Designing an antibody against an HTH cro/C1-type protein

The starting design was an antibody Fv set against the helices and C-terminal tail of an HTH cro/C1-type domain-containing protein from Alphaproteobacteria. Every structure and outcome here is a computed prediction, not an assay result.

The target: MLPVQCRMARVALNLGVRDLAVAAKVSTQTISRFERGDELKPSTIAAIRTALESAGVELIPENGGGPGVRLKKP

The starting design: VH: EVQLQQSGPELVKPGASVKMSCKASGYTFTAYAMHWVKQKPGQGLEWIGYIDPDDDSTKYNEKFKGKATLTSDKSSSTAYMELSSLTSEDSAVYYCARLRPEHYWGQGTLVTVSA VL: DIVMTQSPATLSVTPGDRVSLSCRASQSPGLRLHWYRQKSHESPRLLIKYKFFLDSGIPSRFSGSGSGSDFTLSINSVEPEDVGVYYCQNPGSDEVTFGSGTKLEIK

The two are predicted to dock like this:
């Protein structure tokens, strides 16, 4: 999961940085650091990704297009 | 200032059909699904289905297949629901709603089915 | 689909009381659980999104909690304007589901 995908997902869910931090059980600084490109442990990135996926996010890899996100319907 | 403006109340006879509208403003109509919800007097909320105005794809609650038909008109940013073969069980308020990412509801359309 | 059971069906309270409304899901919805309030003759209003988070403009006396399949909406000091019916809602994988509702009324 890329930093830009995390920001895309949060905006798509209409959640702030603090909201995602609560959902992922990480600090607000952790989310902010990730989104600005700082290096995080893989386990921390996985926790953030799990929270986003449990909220209905699908991450779209770079496979012919740029990286993206999609929301599950409904 | 997102707004969902629904058509006015309908008084109709059993066996007839009724078509109601939901006009969206303040956002890109084709970017978000439009949901429909039924509420009988004094009762809870019941999801009918949604339409995606981008490609007109629909999903229905199984209970409403054959009862409700969802359509949209991109040029007027308006979603429609038609109810067929009306009975007294169809007397309710019907809401349109955008449920993601923010939640917006229309004011509701009252349908009264009376002999 | 997920069946959502709300309890109690009706709750009669005095202004200032702390109250808790329960919603139980037949399977875990993850974070995809929302709470609405519907006042008499009004459209539903979103209160809490994704289990925990207040929607914009909702007073801080409202809060959401829960784990697994059990969820709670709490009001720490009920005001007269809080009268209405409260619904939990899950978008599901296929269909949107609403709970049966809890009517909150003032004694």
């Amino acid at each position: 999961m890329l930093p830009v995908q995390c920001r895309m997902a949060r905006v798509a869910l209409n959640l702030g940085v603090r909201d995602l931090a609560v959902a992922a059980k990480v600090s607000t600084q952790t989310i902010s650091r990730f989104e600005r490109g700082d290096e995080l442990k893989p386990s921390t990135i996985a926790a953030i990704r799990t929270a986003l996926e449990s909220a209905g996010v699908e991450l779209i890899p770079e496979n012919g297009g740029g990286p993206g996100v999609r929301l599950k319907k409904p | 200032e997102v707004q969902l403006q629904q058509s006015g109340p309908e008084l109709v006879k059993p066996g007839a059909s009724v078509k109601m509208s939901c006009k969206a403003s303040g956002y890109t109509f084709t970017a978000y699904a439009m949901h429909w919800v039924k509420q009988k007097p004094g009762q809870g909320l019941e999801w009918i289905g949604y339409i995606d105005p981008d490609d007109d794809s629909t999903k229905y609650n199984e209970k409403f297949k054959g009862k409700a038909t969802l359509t949209s008109d991109k040029s007027s940013s308006t979603a429609y629901m038609e109810l067929s073969s009306l009975t007294s069980e169809d007397s309710a308020v019907y809401y349109c709603a955008r449920l993601r990412p923010e939640h917006y509801w229309g004011q509701g359309t009252l349908v009264t089915v009376s002999a | 689909d997920i069946v959502m059971t709300q309890s109690p069906a009706t709750l009669s309270v005095t202004p200032g009381d702390r109250v808790s409304l329960s919603c139980r899901a037949s399977q875990s919805p993850g974070l995809r659980l929302h709470w609405y309030r519907q006042k008499s003759h009004e459209s539903p209003r979103l209160l809490i999104k994704y289990k925990f988070f207040l929607d914009s403009g909702i007073p801080s006396r409202f809060s959401g909690s829960g784990s697994g399949s059990d969820f709670t909406l709490s009001i720490n000091s009920v005001e007269p304007e809080d009268v209405g019916v409260y619904y939990c809602q899950n978008p599901g994988s296929d269909e949107v589901t609403f709970g049966s509702g809890t009517k909150l009324e003032i004694k």

Numbering runs sequentially along each chain. Antibody residues are labelled heavy or light; the rest are the target's.

At the tail, heavy D52 formed a salt bridge with K73, heavy Y50 lay against K73 and P74, and heavy R100 rested on L71 and hydrogen-bonded to the backbone of K72 and P74. Light L31, R32, Y50 and F53 covered a largely nonpolar patch around L13, L15, V22 and A55, while light K49 reached the backbone of N14.

We began with light L31R and P91R. The leucine had rested on A55, its backbone hydrogen-bonded to that of S54; the proline only grazed P74. The variant was likely a far poorer binder than the start and had no reliable pose. A charge beside nonpolar A55 may have been costly, though either mutation could have been responsible.

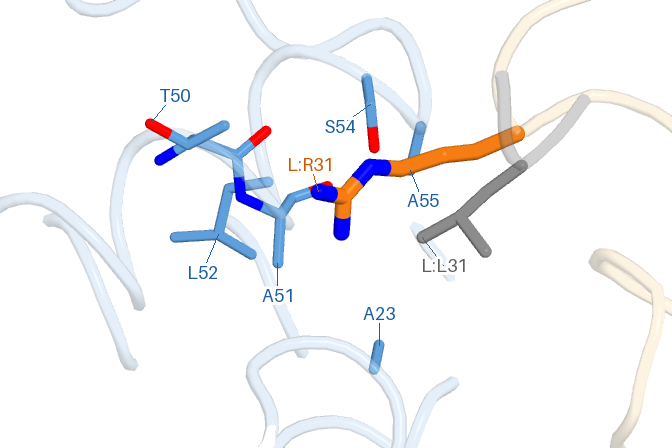
Light L31R near target A51, S54 and A55, with the old side chain gray, the new one orange and target residues blue. The close-ups each come from a single predicted structure, whose polar contacts are dashed; the discussion ignores those that don't recur across predictions.

Round two took light P91R alone, at the edge of P74. Computed binding was tighter, and this became the current lead. The arginine hydrogen-bonded to the backbone of P74, plausibly through its long reach, and light L31 gained packing against S54. That implicated light L31R in the earlier loss.

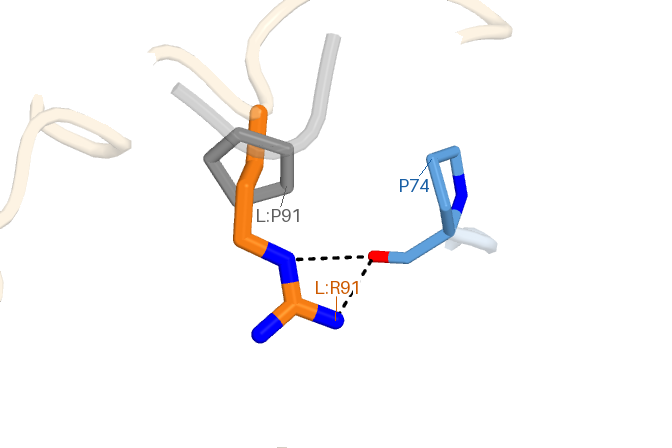
Light P91R beside target P74.

Next came heavy E102P and H103Q in CDR-H3, where the glutamate had brushed N14 and the histidine had no lasting contact. Predicted affinity rose above the current lead's, and both were kept. Heavy P101 and P102 now pressed against N14, and light K49 gained a hydrogen bond to it, although heavy R100 lost its bond to K72. Consecutive prolines may have stiffened the loop into a useful shape.

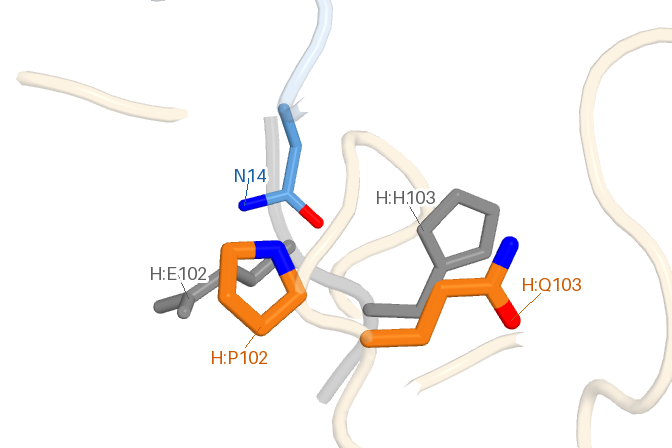
Heavy E102P and H103Q with target N14.

Round four paired light F53E with R91Y. The phenylalanine had covered L15, D19, V22 and A23, and the arginine had bonded to P74. This was likely a much poorer binder, with no dependable placement. Glutamate would face both nonpolar residues and acidic D19, and tyrosine might not preserve the tail bond.

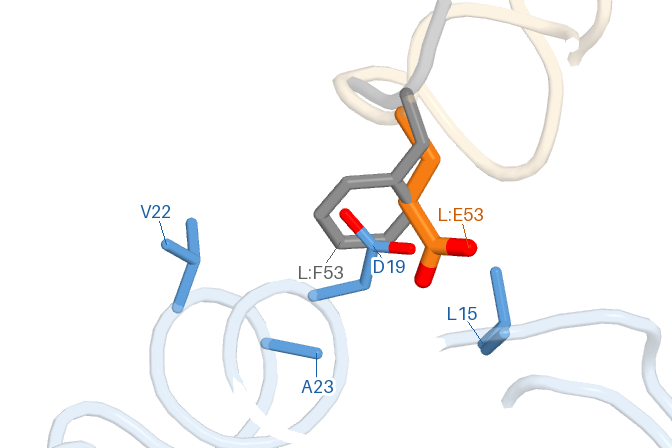
Light F53E near target L15, D19, V22 and A23.

Round five changed heavy Y50E, where the ring had lain against K73 and P74, and light Y50F, where it had met L13, L15 and A55. Computed binding was far weaker, and the pose uncertain. Losing the heavy-chain ring seemed the larger disruption, but the light-chain hydroxyl might also have mattered.

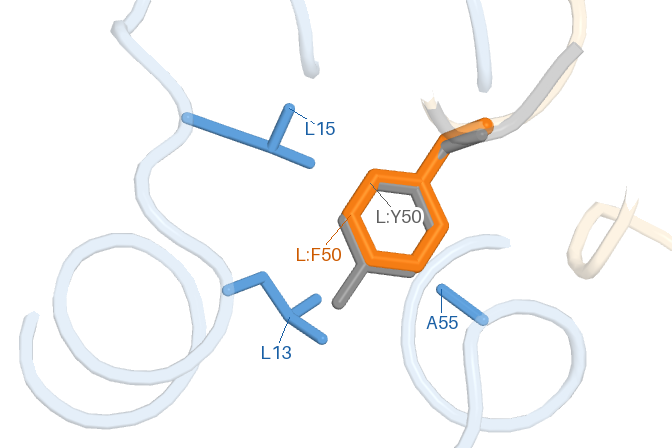
Light Y50F with target L13, L15 and A55.

Round six combined heavy P102S with light R32M, F53T and D94L. In that order, the old residues had touched N14; A55 and the backbone of K72 and P74; the L15 patch; and, faintly, P74. Predicted affinity fell far below the current lead's, with no credible pose. With so much disturbed, no single cause could be assigned.

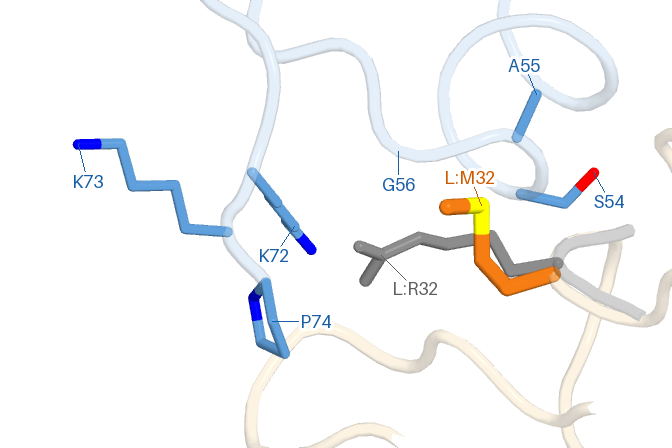
Light R32M near target A55, K72 and P74.

Round seven brought heavy A31Y and P101L with light F53I and E95P. The alanine had no steady partner, the proline met N14, the phenylalanine covered the L15 patch, and the glutamate skimmed P74. The result was likely a poorer binder. Heavy L101 added a backbone bond to N14, but light I53 held only D19 and V22, heavy Y50 and D52 let go of K73, and light R32 released K72. The loosened tail may explain the decline.

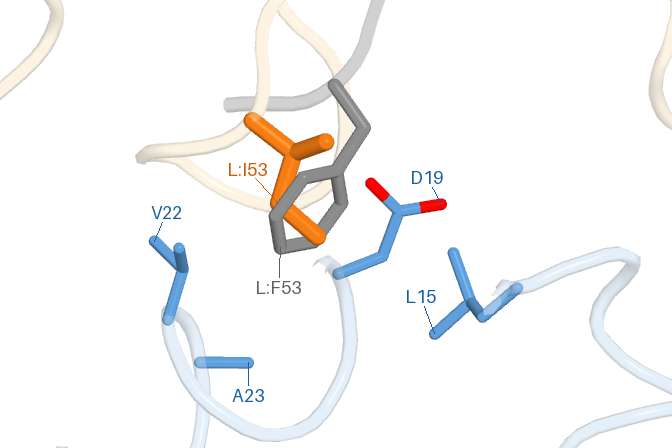
Light F53I with target L15, D19, V22 and A23.

Round eight tried light F53I, on the same patch, with light V96I, where valine had touched P74. The calculation gave tighter binding, and both joined the current lead. Light I53 retained L15, D19 and V22, and light I96 stayed on P74. The isoleucines may have fitted more snugly, but the contacts showed no clear gain.

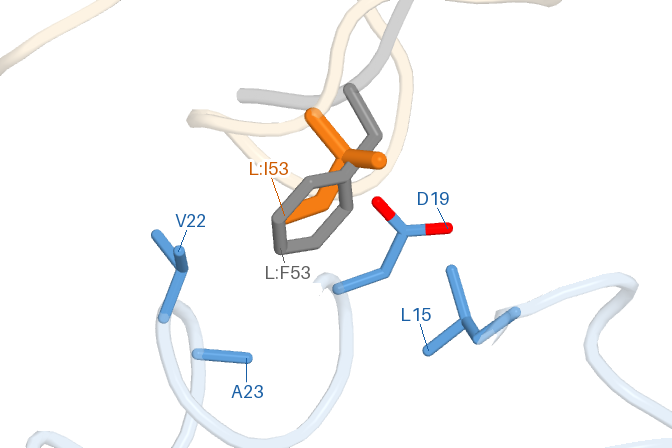
Light F53I with target L15, D19, V22 and A23.

Then came light G92Y and D94Y in CDR-L3; the glycine had no stable contact, and the aspartate just reached P74. Modelled affinity stood well below the current lead's, and no pose was convincing. The rings may have crowded the loop carrying light R91.

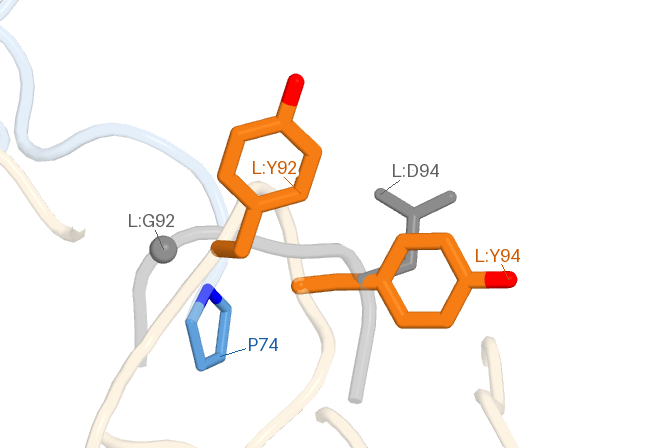
Light G92Y and D94Y near target P74.

Round ten made heavy Y50I, at the ring against K73 and P74, and light R32I, at the arginine spanning A55 and the tail backbone. This was likely a far poorer binder, without a trustworthy pose. Isoleucine offers neither a flat aromatic face nor side-chain hydrogen bonds, and either loss could have counted.

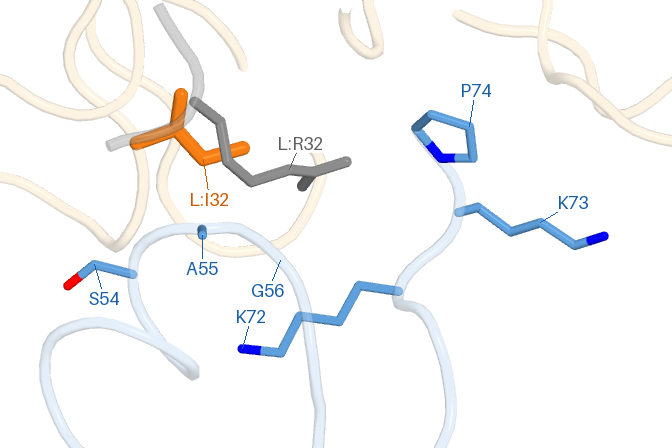
Light R32I near target A55, K72 and P74.

Round eleven introduced light R32K and R91K, replacing arginines that both bonded to the tail backbone. Computed binding was much weaker, and the placement unresolved. Charge was conserved, so arginine's broad, flat hydrogen-bonding group probably mattered at one or both sites.

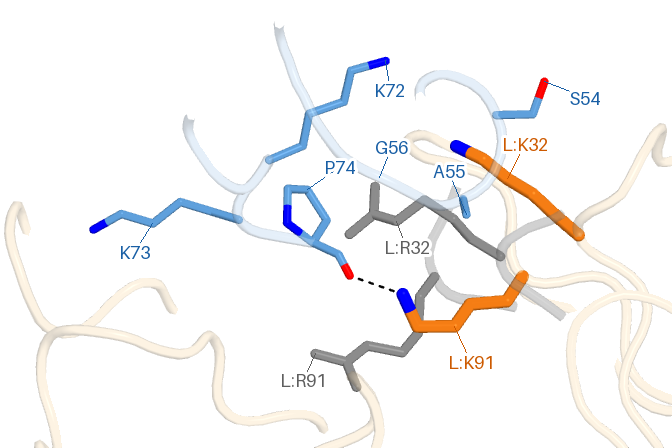
Light R32K and R91K near target A55, K72 and P74.

Round twelve isolated light G92Y, where glycine had made no regular contact. Predicted affinity ended far below the current lead's. The tyrosine found no partner either, and light R32 lost its bond to K72. The contacts hardly explained so large a drop; perhaps the loop needed glycine's small size or backbone freedom.

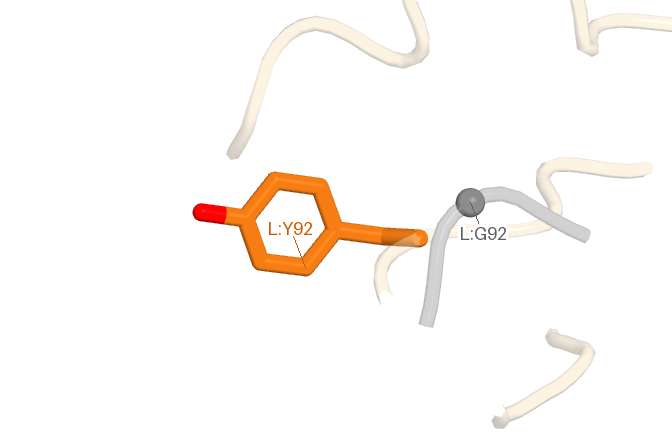
Light G92Y, with no target residue close enough to draw.

Round thirteen combined heavy A33D with light G30K, L54P and S93A. The alanine and leucine had no persistent contacts, the glycine grazed S54, and the serine grazed K73 and P74. This was likely a better binder, and all four were carried forward. Heavy D33 formed a salt bridge with K73 and light K30 settled against S54, while light P54 and A93 added no contacts. Charge pairing was a plausible contributor, though never tested alone. Light R32 again lost its bond to K72, so that bond appeared dispensable.

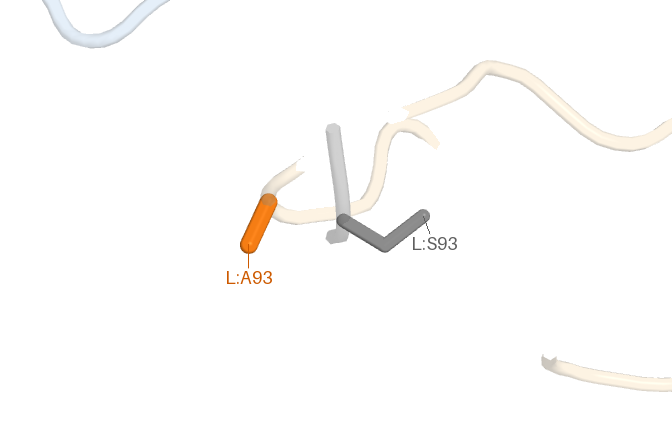
Light S93A, with no target residue close enough to draw.

Round fourteen made light L31Q, where leucine now nestled against A51, S54 and A55. Computed binding was far weaker, with no secure pose. As with arginine earlier, a polar side chain probably suited this alanine-lined surface badly.

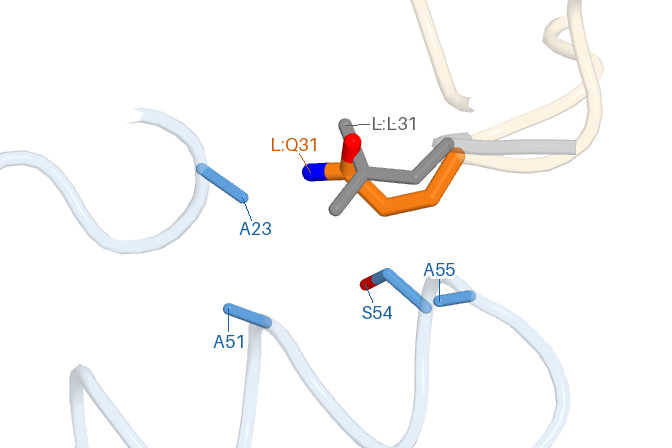
Light L31Q near target A23, A51, S54 and A55.

Round fifteen made light K30R, R32P, K49L and I53V, whose old side chains had met S54, A55, N14 and the L15 patch, respectively. Expected affinity dropped far below the current lead's, and the pose was in doubt. Leucine cannot replace lysine's hydrogen bonds and proline might distort CDR-L1, but the effects were inseparable.

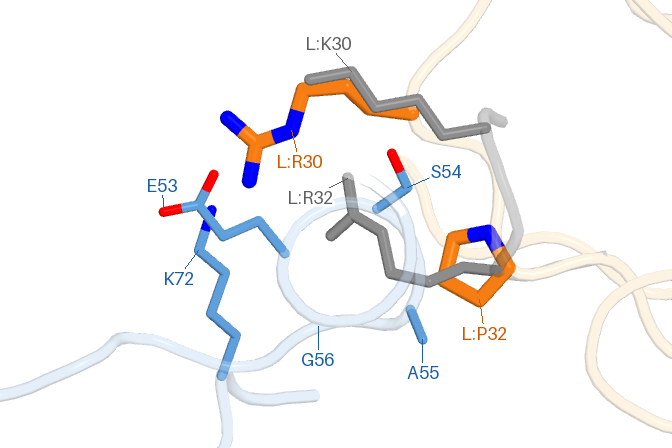
Light R32P and K30R near target S54, A55 and K72.

Round sixteen paired heavy P101H, where proline leaned on N14, with light A93E, where alanine skimmed K73 and P74. This was likely a much poorer binder. The pose shifted: the histidine only brushed D38, the glutamate found no partner, and heavy P102 and light K49 lost contacts with N14. Disrupting the fit around N14 may have let the antibody slide.

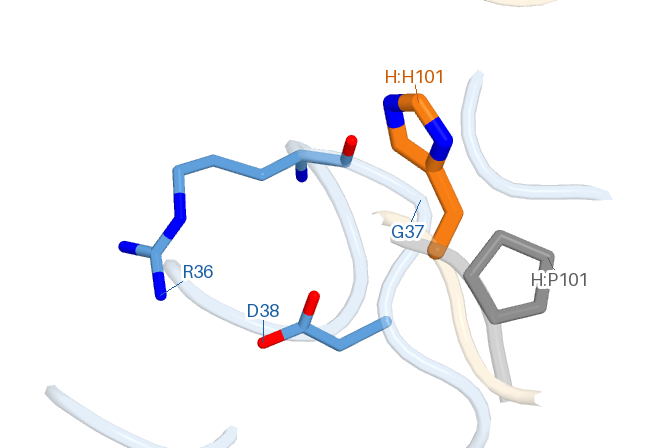
Heavy P101H near target R36, G37 and D38.

The best design was therefore the lead from round thirteen, predicted to bind far better than the start through a confidently modelled interface. It carried heavy A33D, E102P and H103Q, and light G30K, F53I, L54P, P91R, S93A and V96I.

Its sequence: VH: EVQLQQSGPELVKPGASVKMSCKASGYTFTAYDMHWVKQKPGQGLEWIGYIDPDDDSTKYNEKFKGKATLTSDKSSSTAYMELSSLTSEDSAVYYCARLRPPQYWGQGTLVTVSA VL: DIVMTQSPATLSVTPGDRVSLSCRASQSPKLRLHWYRQKSHESPRLLIKYKFIPDSGIPSRFSGSGSGSDFTLSINSVEPEDVGVYYCQNRGADEITFGSGTKLEIK

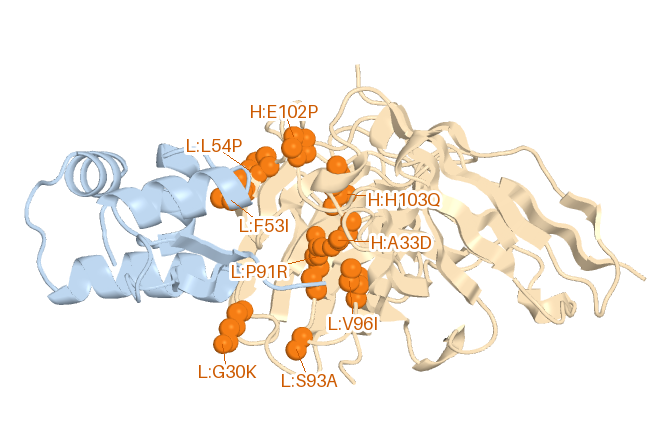
The final complex, with the target pale blue, the antibody pale orange and side chains differing from the start as orange spheres.

So what did this target want? At the tail, the predictions favored acids at heavy 33 and 52 for K73, with heavy Y50 and light I96 against P74, heavy R100 on L71, and arginine at light 91 for the P74 backbone. Around N14, they favored prolines at heavy 101 and 102 and a hydrogen-bonding lysine at light 49. Across the helices, they favored leucine at light 31, tyrosine at light 50 and a sizeable nonpolar residue at light 53, with light K30 and R32 alongside S54 and A55.

They argued most directly against polar side chains at light 31 and a bulky ring at light 92. Replacing light R32 or either chain's Y50, or making light 53 polar, also fared badly in the predictions, though only ever alongside other mutations.